# Shaping a minibinder against a TfoX domain-containing protein

The target, a TfoX domain-containing protein: MSELIHLPNIGKVLEQHLIAVGIETAKQLQEIGAQEAFVRIRLYTDPTACIRVLYSLQGAILGIPDTQLSDETKTALKQFFRNLPDTLSRSSDKK

The starting minibinder, 86 residues long: DILAIIIAKRLMERVRDAGIEPGREALAELQRILEHEAEPPRSRVLSLLAEAREAVIPSVKDDDARLNIEFLFRQLERRGRRLPPN

Predicted structure:
Amino acid sequence: MSELIHLPNIGKVLEQHLIAVGIETAKQLQEIGAQEAFVRIRLYTDPTACIRVLYSLQGAILGIPDTQLSDETKTALKQFFRNLPDTLSRSSDKK
Amino acid sequence: DILAIIIAKRLMERVRDAGIEPGREALAELQRILEHEAEPPRSRVLSLLAEAREAVIPSVKDDDARLNIEFLFRQLERRGRRLPPN
Repeated sequence: MSELIHLPNIGKVLEQHLIAVGIETAKQLQEIGAQEAFVRIRLYTDPTACIRVLYSLQGAILGIPDTQLSDETKTALKQFFRNLPDTLSRSSDKK
Repeated sequence: DILAIIIAKRLMERVRDAGIEPGREALAELQRILEHEAEPPRSRVLSLLAEAREAVIPSVKDDDARLNIEFLFRQLERRGRRLPPN
């Protein structure tokens, strides 16, 4: 039973993704930040991770439901999502 | 390509969750080709993606849904462009 499940917005699936990328506590999530946590999830556990994952992570860090995120915060997360490279692979494709 | 199959399934899920009907047939055919053919024809994959995008995107009303659906299309299109020409 990880501390993460008690945070707002963090369900069982998102908890599993966070644990899989080495984020097991609320403090670790706060230190790493929503954007870096999202990048790790997309890279290692869910390459289809959507914008709501960013909202969920940021809300969890702030201790609020994702529906209460400010428009300014959502806009910043949307800009990050839009500007993130479409693939995060290590470019090890030698074919 | 296992990742392409996963991405295509997620794309269909997002389209269904948004209540979008146009484009589902093209996405279903794309899923079938990706699952059943070891080397799906590049032109067929890209044609289905173009057809699906043209049908789906105008129907998306929610900004967050559009961001997600656009991302998934870009991922599949990038992978499709890496297929050998045929």

The site combines helices and loops. The target's Pro47, Thr48 and Cys50 lie in a loop between helical Arg42 and Ile51, with Tyr55 a turn further on. Lys78 and Phe81 sit on another helical stretch, followed by a loop carrying Asp86 and Thr87. The binder lays helix 4 across this surface, while helix 1 reaches Pro47 and Thr48.

All structures here are computed, and every change in binding is a model's prediction rather than a measurement. Each round makes substitutions in the parent, meaning the best design so far.

## The face of helix 4

Round 1 changes binder arginine 14 and aspartate 64 both to tyrosine. Arg14, on helix 1, only grazes the target's Thr48 and Cys50. Asp64, on helix 4, rests against target Ile51 and Tyr55, hydrogen-bonds to Tyr55 and forms a salt bridge with Lys78. The binder is now predicted to bind far less readily. It has no reliable pose to inspect, but losing the polar contacts of Asp64 seems the likelier cause.

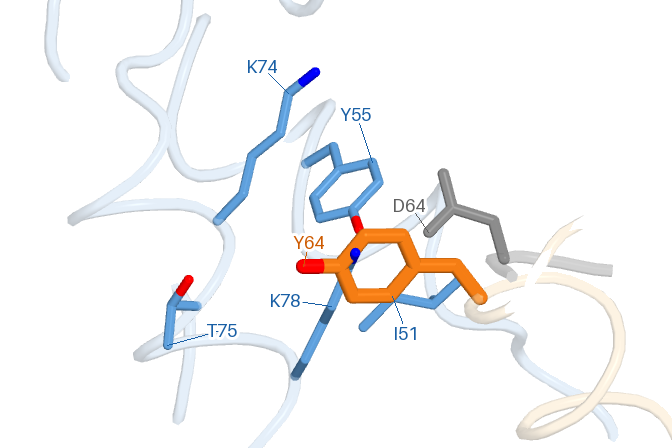
Aspartate 64 to tyrosine, overlaid on the parent's pose, with the old side chain gray, the new one orange, and target residues including Ile51, Tyr55 and Lys78 blue. The close-ups each come from a single predicted structure, whose polar contacts are dashed; the description keeps to bonds found in a majority of the models.

Round 2 takes phenylalanine 71 and arginine 78, both on helix 4, to asparagine. Phe71 nestles among the target's Arg42, Thr48 and Phe81, and Arg78 leans on target Thr87. In predicted binding, the variant falls far short of the parent. The model cannot place it confidently; perhaps a small neutral amide at 71 gives up the ring's packing and offers too little in return.

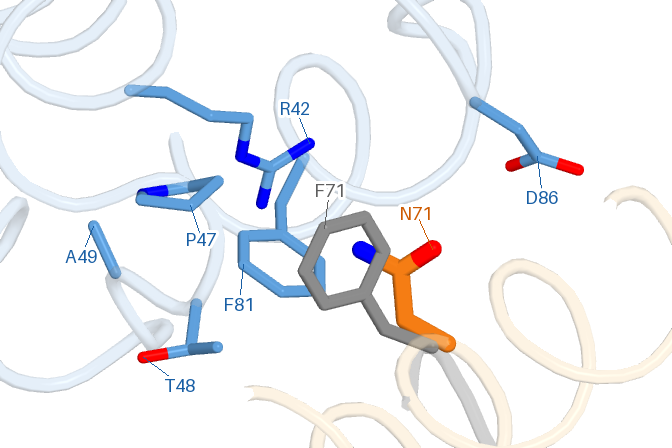
Phenylalanine 71 to asparagine, overlaid on the parent's pose near target Arg42, Thr48 and Phe81.

Round 3 changes binder isoleucine 6 to serine and asparagine 68 to isoleucine. Ile6, on helix 1, brushes target Thr48, while Asn68, on helix 4, contacts target Cys50 and Ile51 and hydrogen-bonds to the Ile51 backbone. The modelled interface binds far worse, and its geometry is uncertain. An isoleucine side chain cannot make that hydrogen bond, which may account for the drop.

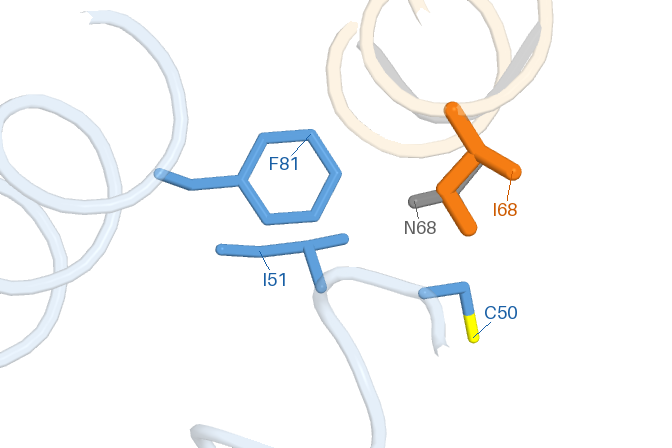
Asparagine 68 to isoleucine, overlaid on the parent's pose beside target Cys50, Ile51 and Phe81.

Round 4 changes leucine 67 to phenylalanine and arginine 74 to glutamate, both on helix 4. Leu67 lies against target Lys78, and Arg74 forms a salt bridge with target Asp86. Predicted binding is sharply reduced. No dependable pose emerges, but glutamate would put one acid opposite another, and the ring at 67 may be too bulky.

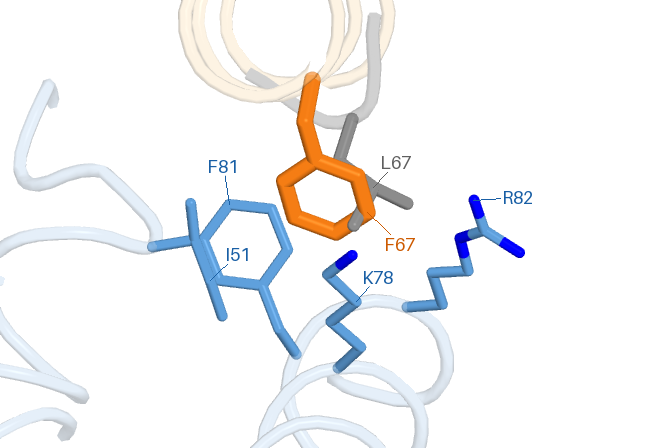
Leucine 67 to phenylalanine, with target Ile51, Lys78, Phe81 and Arg82.

## Around the target's Thr48 and Asp86 loops

Round 5 changes binder arginine 10 to histidine and asparagine 68 to tyrosine. Arg10 reaches from helix 1 to touch and hydrogen-bond with target Thr48, and Asn68 holds the backbone of target Ile51. The computed interaction is greatly weakened, leaving no clear binding mode. Plausibly histidine is too short for its task, or tyrosine too large to sit so near the target's main chain.

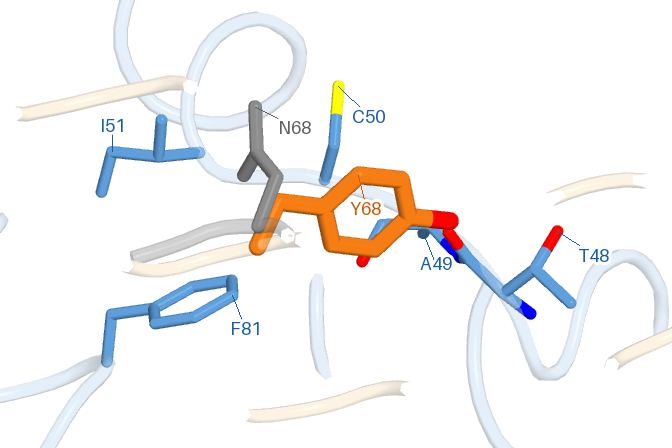
Asparagine 68 to tyrosine, overlaid on the parent's pose near target Thr48, Cys50 and Ile51.

Round 6 takes leucine 72 to tyrosine and arginine 78 to glutamate. These helix 4 residues touch the target's Thr48 and Thr87, respectively. The binder is expected to engage the target less readily. Its placement is uncertain, so crowding at Thr48 and repulsion between the new glutamate and target Asp86 are only possibilities.

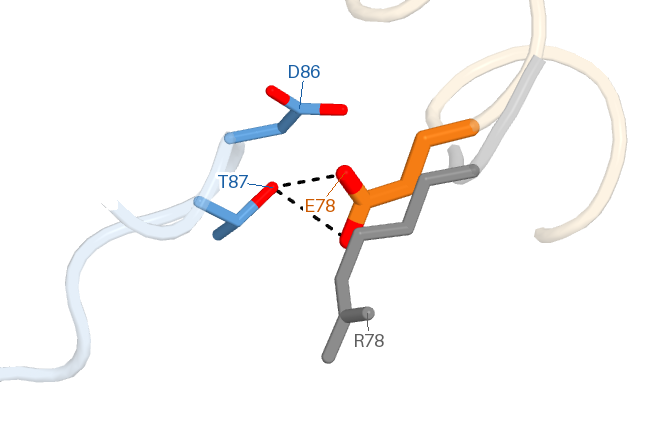
Arginine 78 to glutamate, with target Asp86 and Thr87.

Round 7 changes binder aspartate 63 to phenylalanine and phenylalanine 71 to tyrosine. Asp63, early in helix 4, pairs with target Lys78, while Phe71 sits against target Arg42, Thr48 and Phe81. The variant's predicted binding trails the parent's by a wide margin, and no trustworthy pose is found. Removing the salt bridge could be responsible, though the added hydroxyl at 71 may contribute.

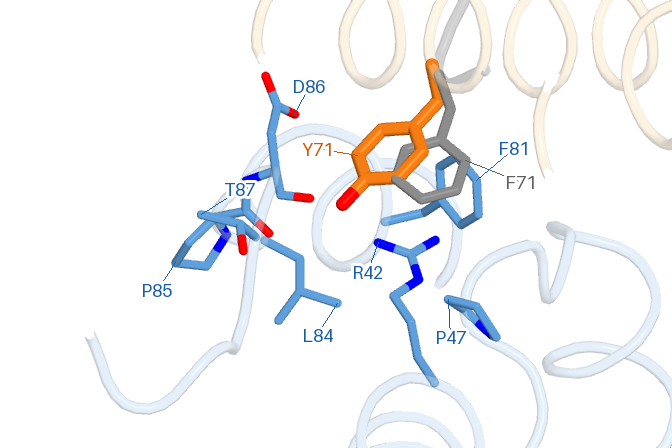
Phenylalanine 71 to tyrosine, overlaid on the parent's pose among target Arg42, Pro47, Phe81 and Asp86.

Round 8 changes binder leucine 3 to phenylalanine and glutamine 75 to arginine. Leu3, on helix 1, meets target Pro47, and Gln75, on helix 4, meets target Asp86. This interface is predicted to bind worse. Arginine near an aspartate looks reasonable, and without a settled pose the contacts do not explain the loss.

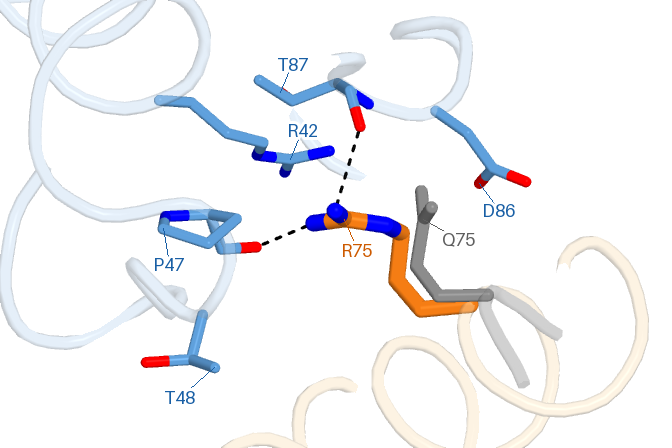
Glutamine 75 to arginine, with target Arg42, Pro47, Thr48, Asp86 and Thr87.

## The middle of helix 4

Round 9 converts binder asparagine 68 and phenylalanine 71 both to aspartate. Asn68 touches target Cys50 and bonds to the Ile51 backbone, and Phe71 contacts target Arg42, Thr48 and Phe81. The predicted interaction is greatly strengthened, and this variant becomes the parent.

Asp68 keeps the Cys50 contact and the backbone bond, and adds a salt bridge to target Arg52. Asp71 still touches Phe81 and now forms a salt bridge with Arg42. Elsewhere, binder Gln75 gains a hydrogen bond to the target's Pro47 backbone and binder Arg78 reaches target Ser89, while binder Arg74 loses its bridge to Asp86. Matching the target's arginines with short acids probably drives the gain, although neither substitution can be credited alone.

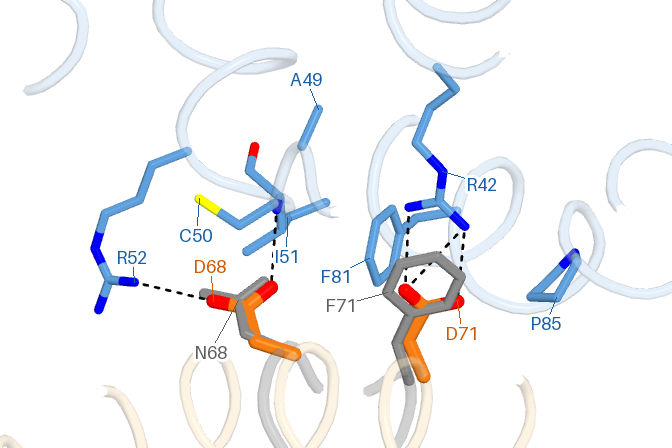
Asparagine 68 and phenylalanine 71 to aspartate, with target Arg42, Cys50, Ile51, Arg52 and Phe81.

Round 10 changes binder arginine 10 to histidine and aspartate 71 to tyrosine. Arg10 hydrogen-bonds to target Thr48, and Asp71 pairs with target Arg42. The binder is now predicted to bind less readily.

His10 preserves the Thr48 contacts, so histidine can reach, which casts more suspicion on Tyr68 in round 5. Tyr71 lies against Arg42 and Phe81 and hydrogen-bonds to Arg42 and the Pro47 backbone. The pose shifts: binder Arg74 recovers its bridge to Asp86, but Gln75 loses its bond to Pro47 and Arg78 leaves Ser89. The ring's contacts apparently do not repay the lost charge pair and the rearrangement.

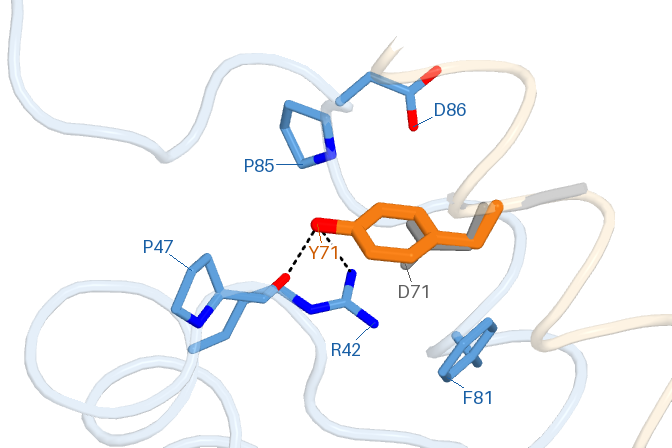
Aspartate 71 to tyrosine, with target Arg42, Pro47, Phe81 and Asp86.

Round 11 changes binder aspartate 68 to methionine and leucine 72 to glutamine. Asp68 engages target Cys50, Arg52 and the Ile51 backbone, and Leu72 covers target Thr48. Modelled binding is far below the parent's. Met68 retains only the Cys50 contact, Gln72 finds no lasting partner, and binder Arg78 slips off Ser89. The likely cost is losing polar anchoring and nonpolar packing on neighbouring turns of the helix.

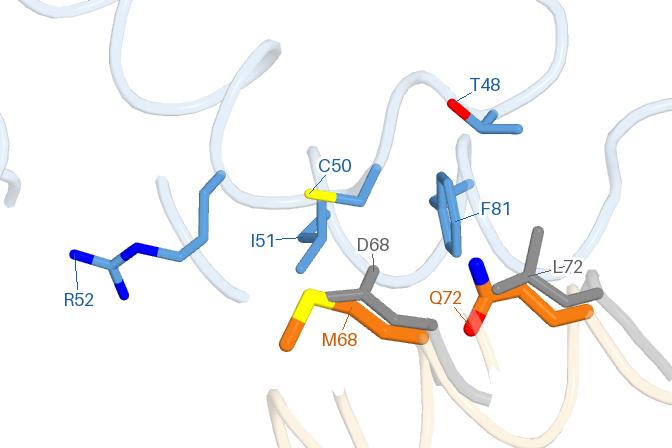
Aspartate 68 to methionine and leucine 72 to glutamine, with target Thr48, Cys50, Ile51 and Arg52.

Round 12 takes binder aspartate 68 to glutamine and arginine 78 to asparagine. Asp68 bonds to target Arg52 and the Ile51 backbone, while Arg78 rests on target Ser89. The computed interface binds far worse and has no well-defined arrangement. Glutamine can still form hydrogen bonds, but its extra methylene may put the amide out of register with the target's backbone.

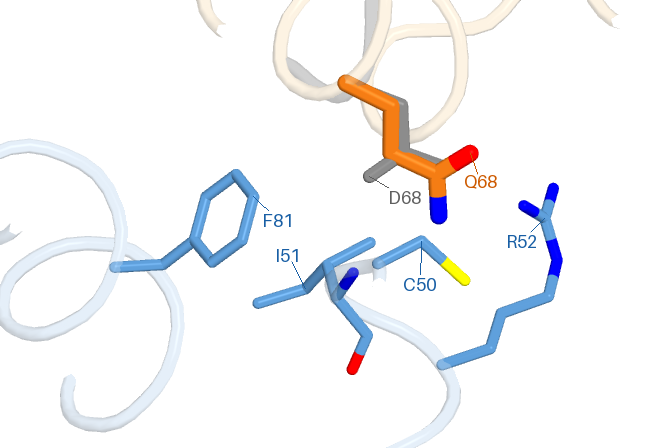
Aspartate 68 to glutamine, overlaid on the parent's pose beside target Cys50, Ile51 and Arg52.

## The flanks of helix 4

Round 13 changes binder aspartate 64 to tryptophan and glutamine 75 to methionine. Asp64 contacts target Ile51, Tyr55 and Lys78, and Gln75 bonds to the target's Pro47 backbone. Expected binding drops steeply. The model settles on no pose, but both replacements probably sacrifice hydrogen bonds, and tryptophan may not fit beside Tyr55.

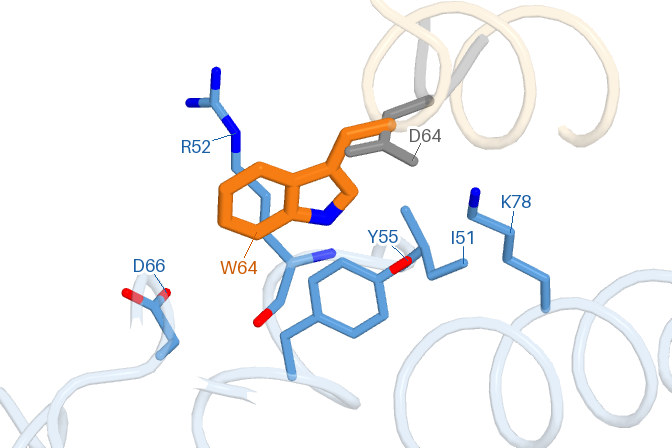
Aspartate 64 to tryptophan, with target Ile51, Arg52, Tyr55 and Lys78.

Round 14 changes binder glutamine 75 to arginine and arginine 78 to serine. Gln75 holds the backbone of target Pro47, and Arg78 touches target Ser89. The modelled interaction is strengthened, and both substitutions pass into the new parent.

Arg75 keeps the Pro47 bond and lies against target Arg42 despite their like charges, while Ser78 settles against target Asp86. Binder Asp68 loses its bond to the Ile51 backbone. The added packing may outweigh these costs, with binder Asp71 perhaps offsetting the repulsion. That would fit round 8, where Arg75 appeared without Asp71, although its companion substitution also differed.

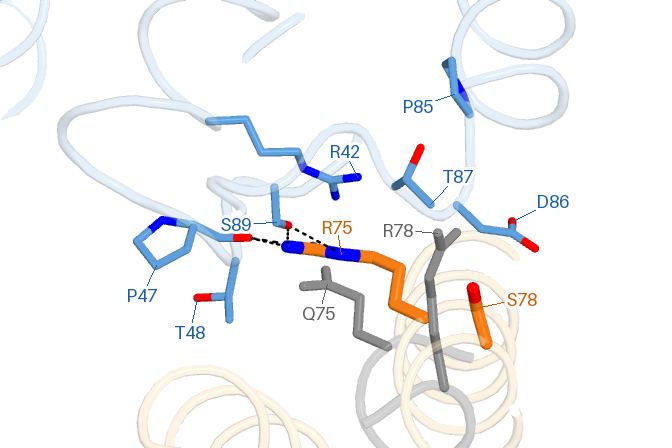
Glutamine 75 to arginine and arginine 78 to serine, with target Arg42, Pro47, Asp86 and Ser89.

Round 15 takes binder arginine 14 to lysine and arginine 74 to proline. Arg14 just skims target Cys50, and in this parent Arg74 again forms a salt bridge with target Asp86. The binder is predicted to bind much less readily and cannot be placed with confidence. Proline is the natural suspect, since it removes the charge and lacks the backbone NH that a helix needs.

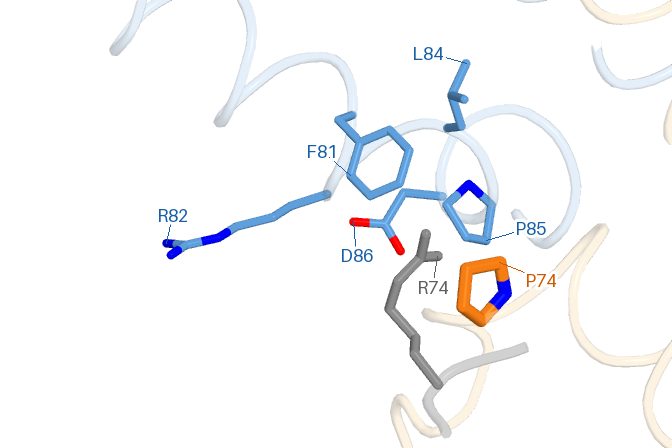
Arginine 74 to proline, with target Phe81, Arg82 and Asp86.

## Around the target's Ile51 and Lys78

Round 16 changes binder arginine 10 to histidine and aspartate 64 to glutamine. Arg10 bonds to target Thr48, while Asp64 sits against target Ile51 and Tyr55 and hydrogen-bonds to the latter. The variant's predicted binding falls far behind the parent's, with no reliable pose. Because His10 kept its contacts in round 10, the longer, uncharged side chain at 64 seems the likelier problem.

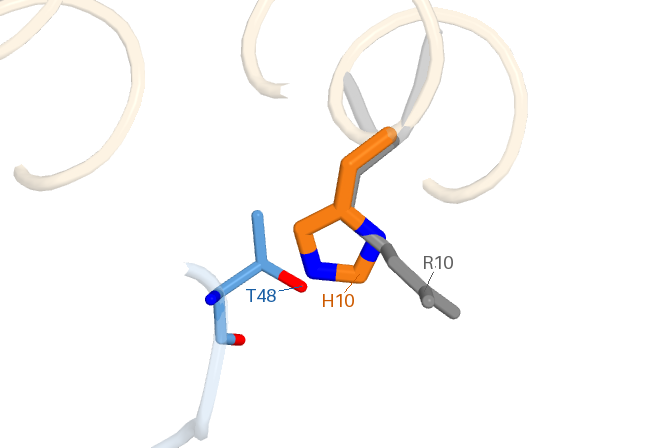
Arginine 10 to histidine, overlaid on the parent's pose next to target Thr48.

Round 17 changes binder aspartate 68 to leucine and aspartate 71 to phenylalanine. Asp68 now touches only target Cys50, and Asp71 pairs with target Arg42 while contacting Phe81. The interface is computed to bind far worse, and its structure is unresolved. Although the starting design accommodated Phe71, making both positions nonpolar probably leaves Arg42 and the nearby target backbone without polar partners.

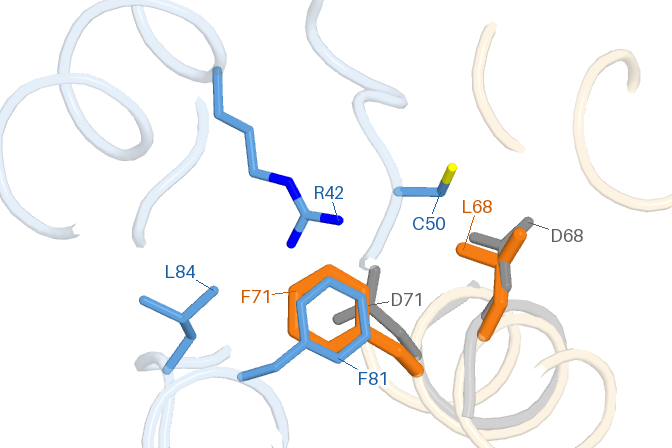
Aspartate 68 to leucine and aspartate 71 to phenylalanine, overlaid on the parent's pose near target Arg42, Cys50 and Phe81.

Round 18 changes binder aspartate 63 to glutamate and aspartate 68 to asparagine. In this parent Asp63 has no persistent contact, and Asp68 rests on target Cys50. Predicted binding improves, and both substitutions are kept.

Glu63 lies along target Lys78 and forms salt bridges with both Lys78 and Arg82, presumably thanks to its longer reach. Asn68 keeps Cys50 and restores the hydrogen bond to the Ile51 backbone. This suggests that size and hydrogen bonding matter more than charge at 68.

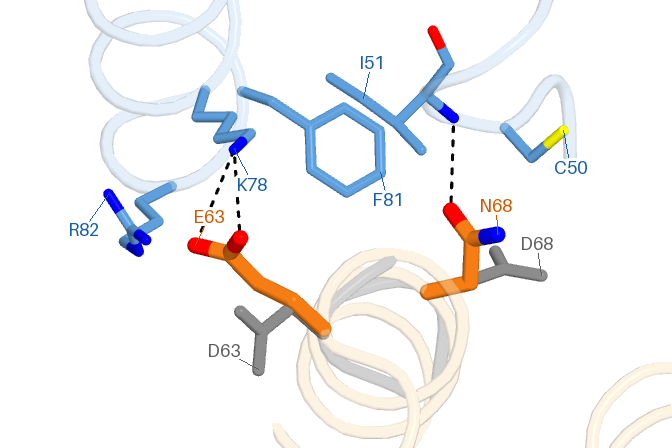
Aspartate 63 to glutamate and aspartate 68 to asparagine, with target Cys50, Ile51, Lys78 and Arg82.

## The whole interface

The best design overall comes from round 18: DILAIIIAKRLMERVRDAGIEPGREALAELQRILEHEAEPPRSRVLSLLAEAREAVIPSVKDEDARLNIEDLFRRLESRGRRLPPN

It differs from the start by Glu63, Asp71, Arg75 and Ser78, with position 68 back at asparagine. It is predicted to bind far better than the starting design, and its interface is modelled with confidence.

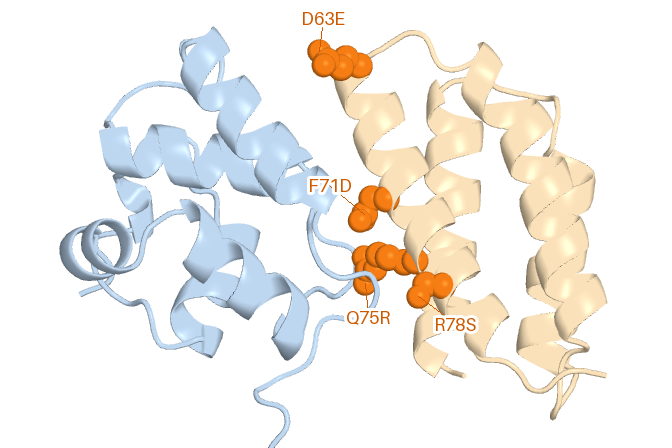
The whole final complex, with the target pale blue, the binder pale orange and the side chains that differ from the start as orange spheres.

The predictions favor a helix 4 that answers the target's basic residues with well-placed acids: glutamate at 63 for Lys78 and Arg82, and aspartate at 71 for Arg42. Between them they favor short polar side chains, with aspartate at 64 bonding to target Tyr55 and asparagine or aspartate at 68 beside the Ile51 backbone. Further along, binder Arg74 forms a salt bridge and Ser78 a hydrogen bond with target Asp86, while Arg75 reaches the Pro47 backbone.

Leucines supply nonpolar packing in the best model: binder Leu67 against target Lys78, Phe81 and Arg82, Leu72 against Thr48, and Leu3 against Pro47. Binder Arg10 adds a hydrogen bond to Thr48.

The predictions disfavor variants with longer or nonpolar side chains at 64 and 68, a ring in place of Asp71 or of those leucines, and an acid or proline at 74. Since the substitutions all came in pairs, these preferences are inferences, and a residue such as Arg75 may be favored only with suitable neighbours.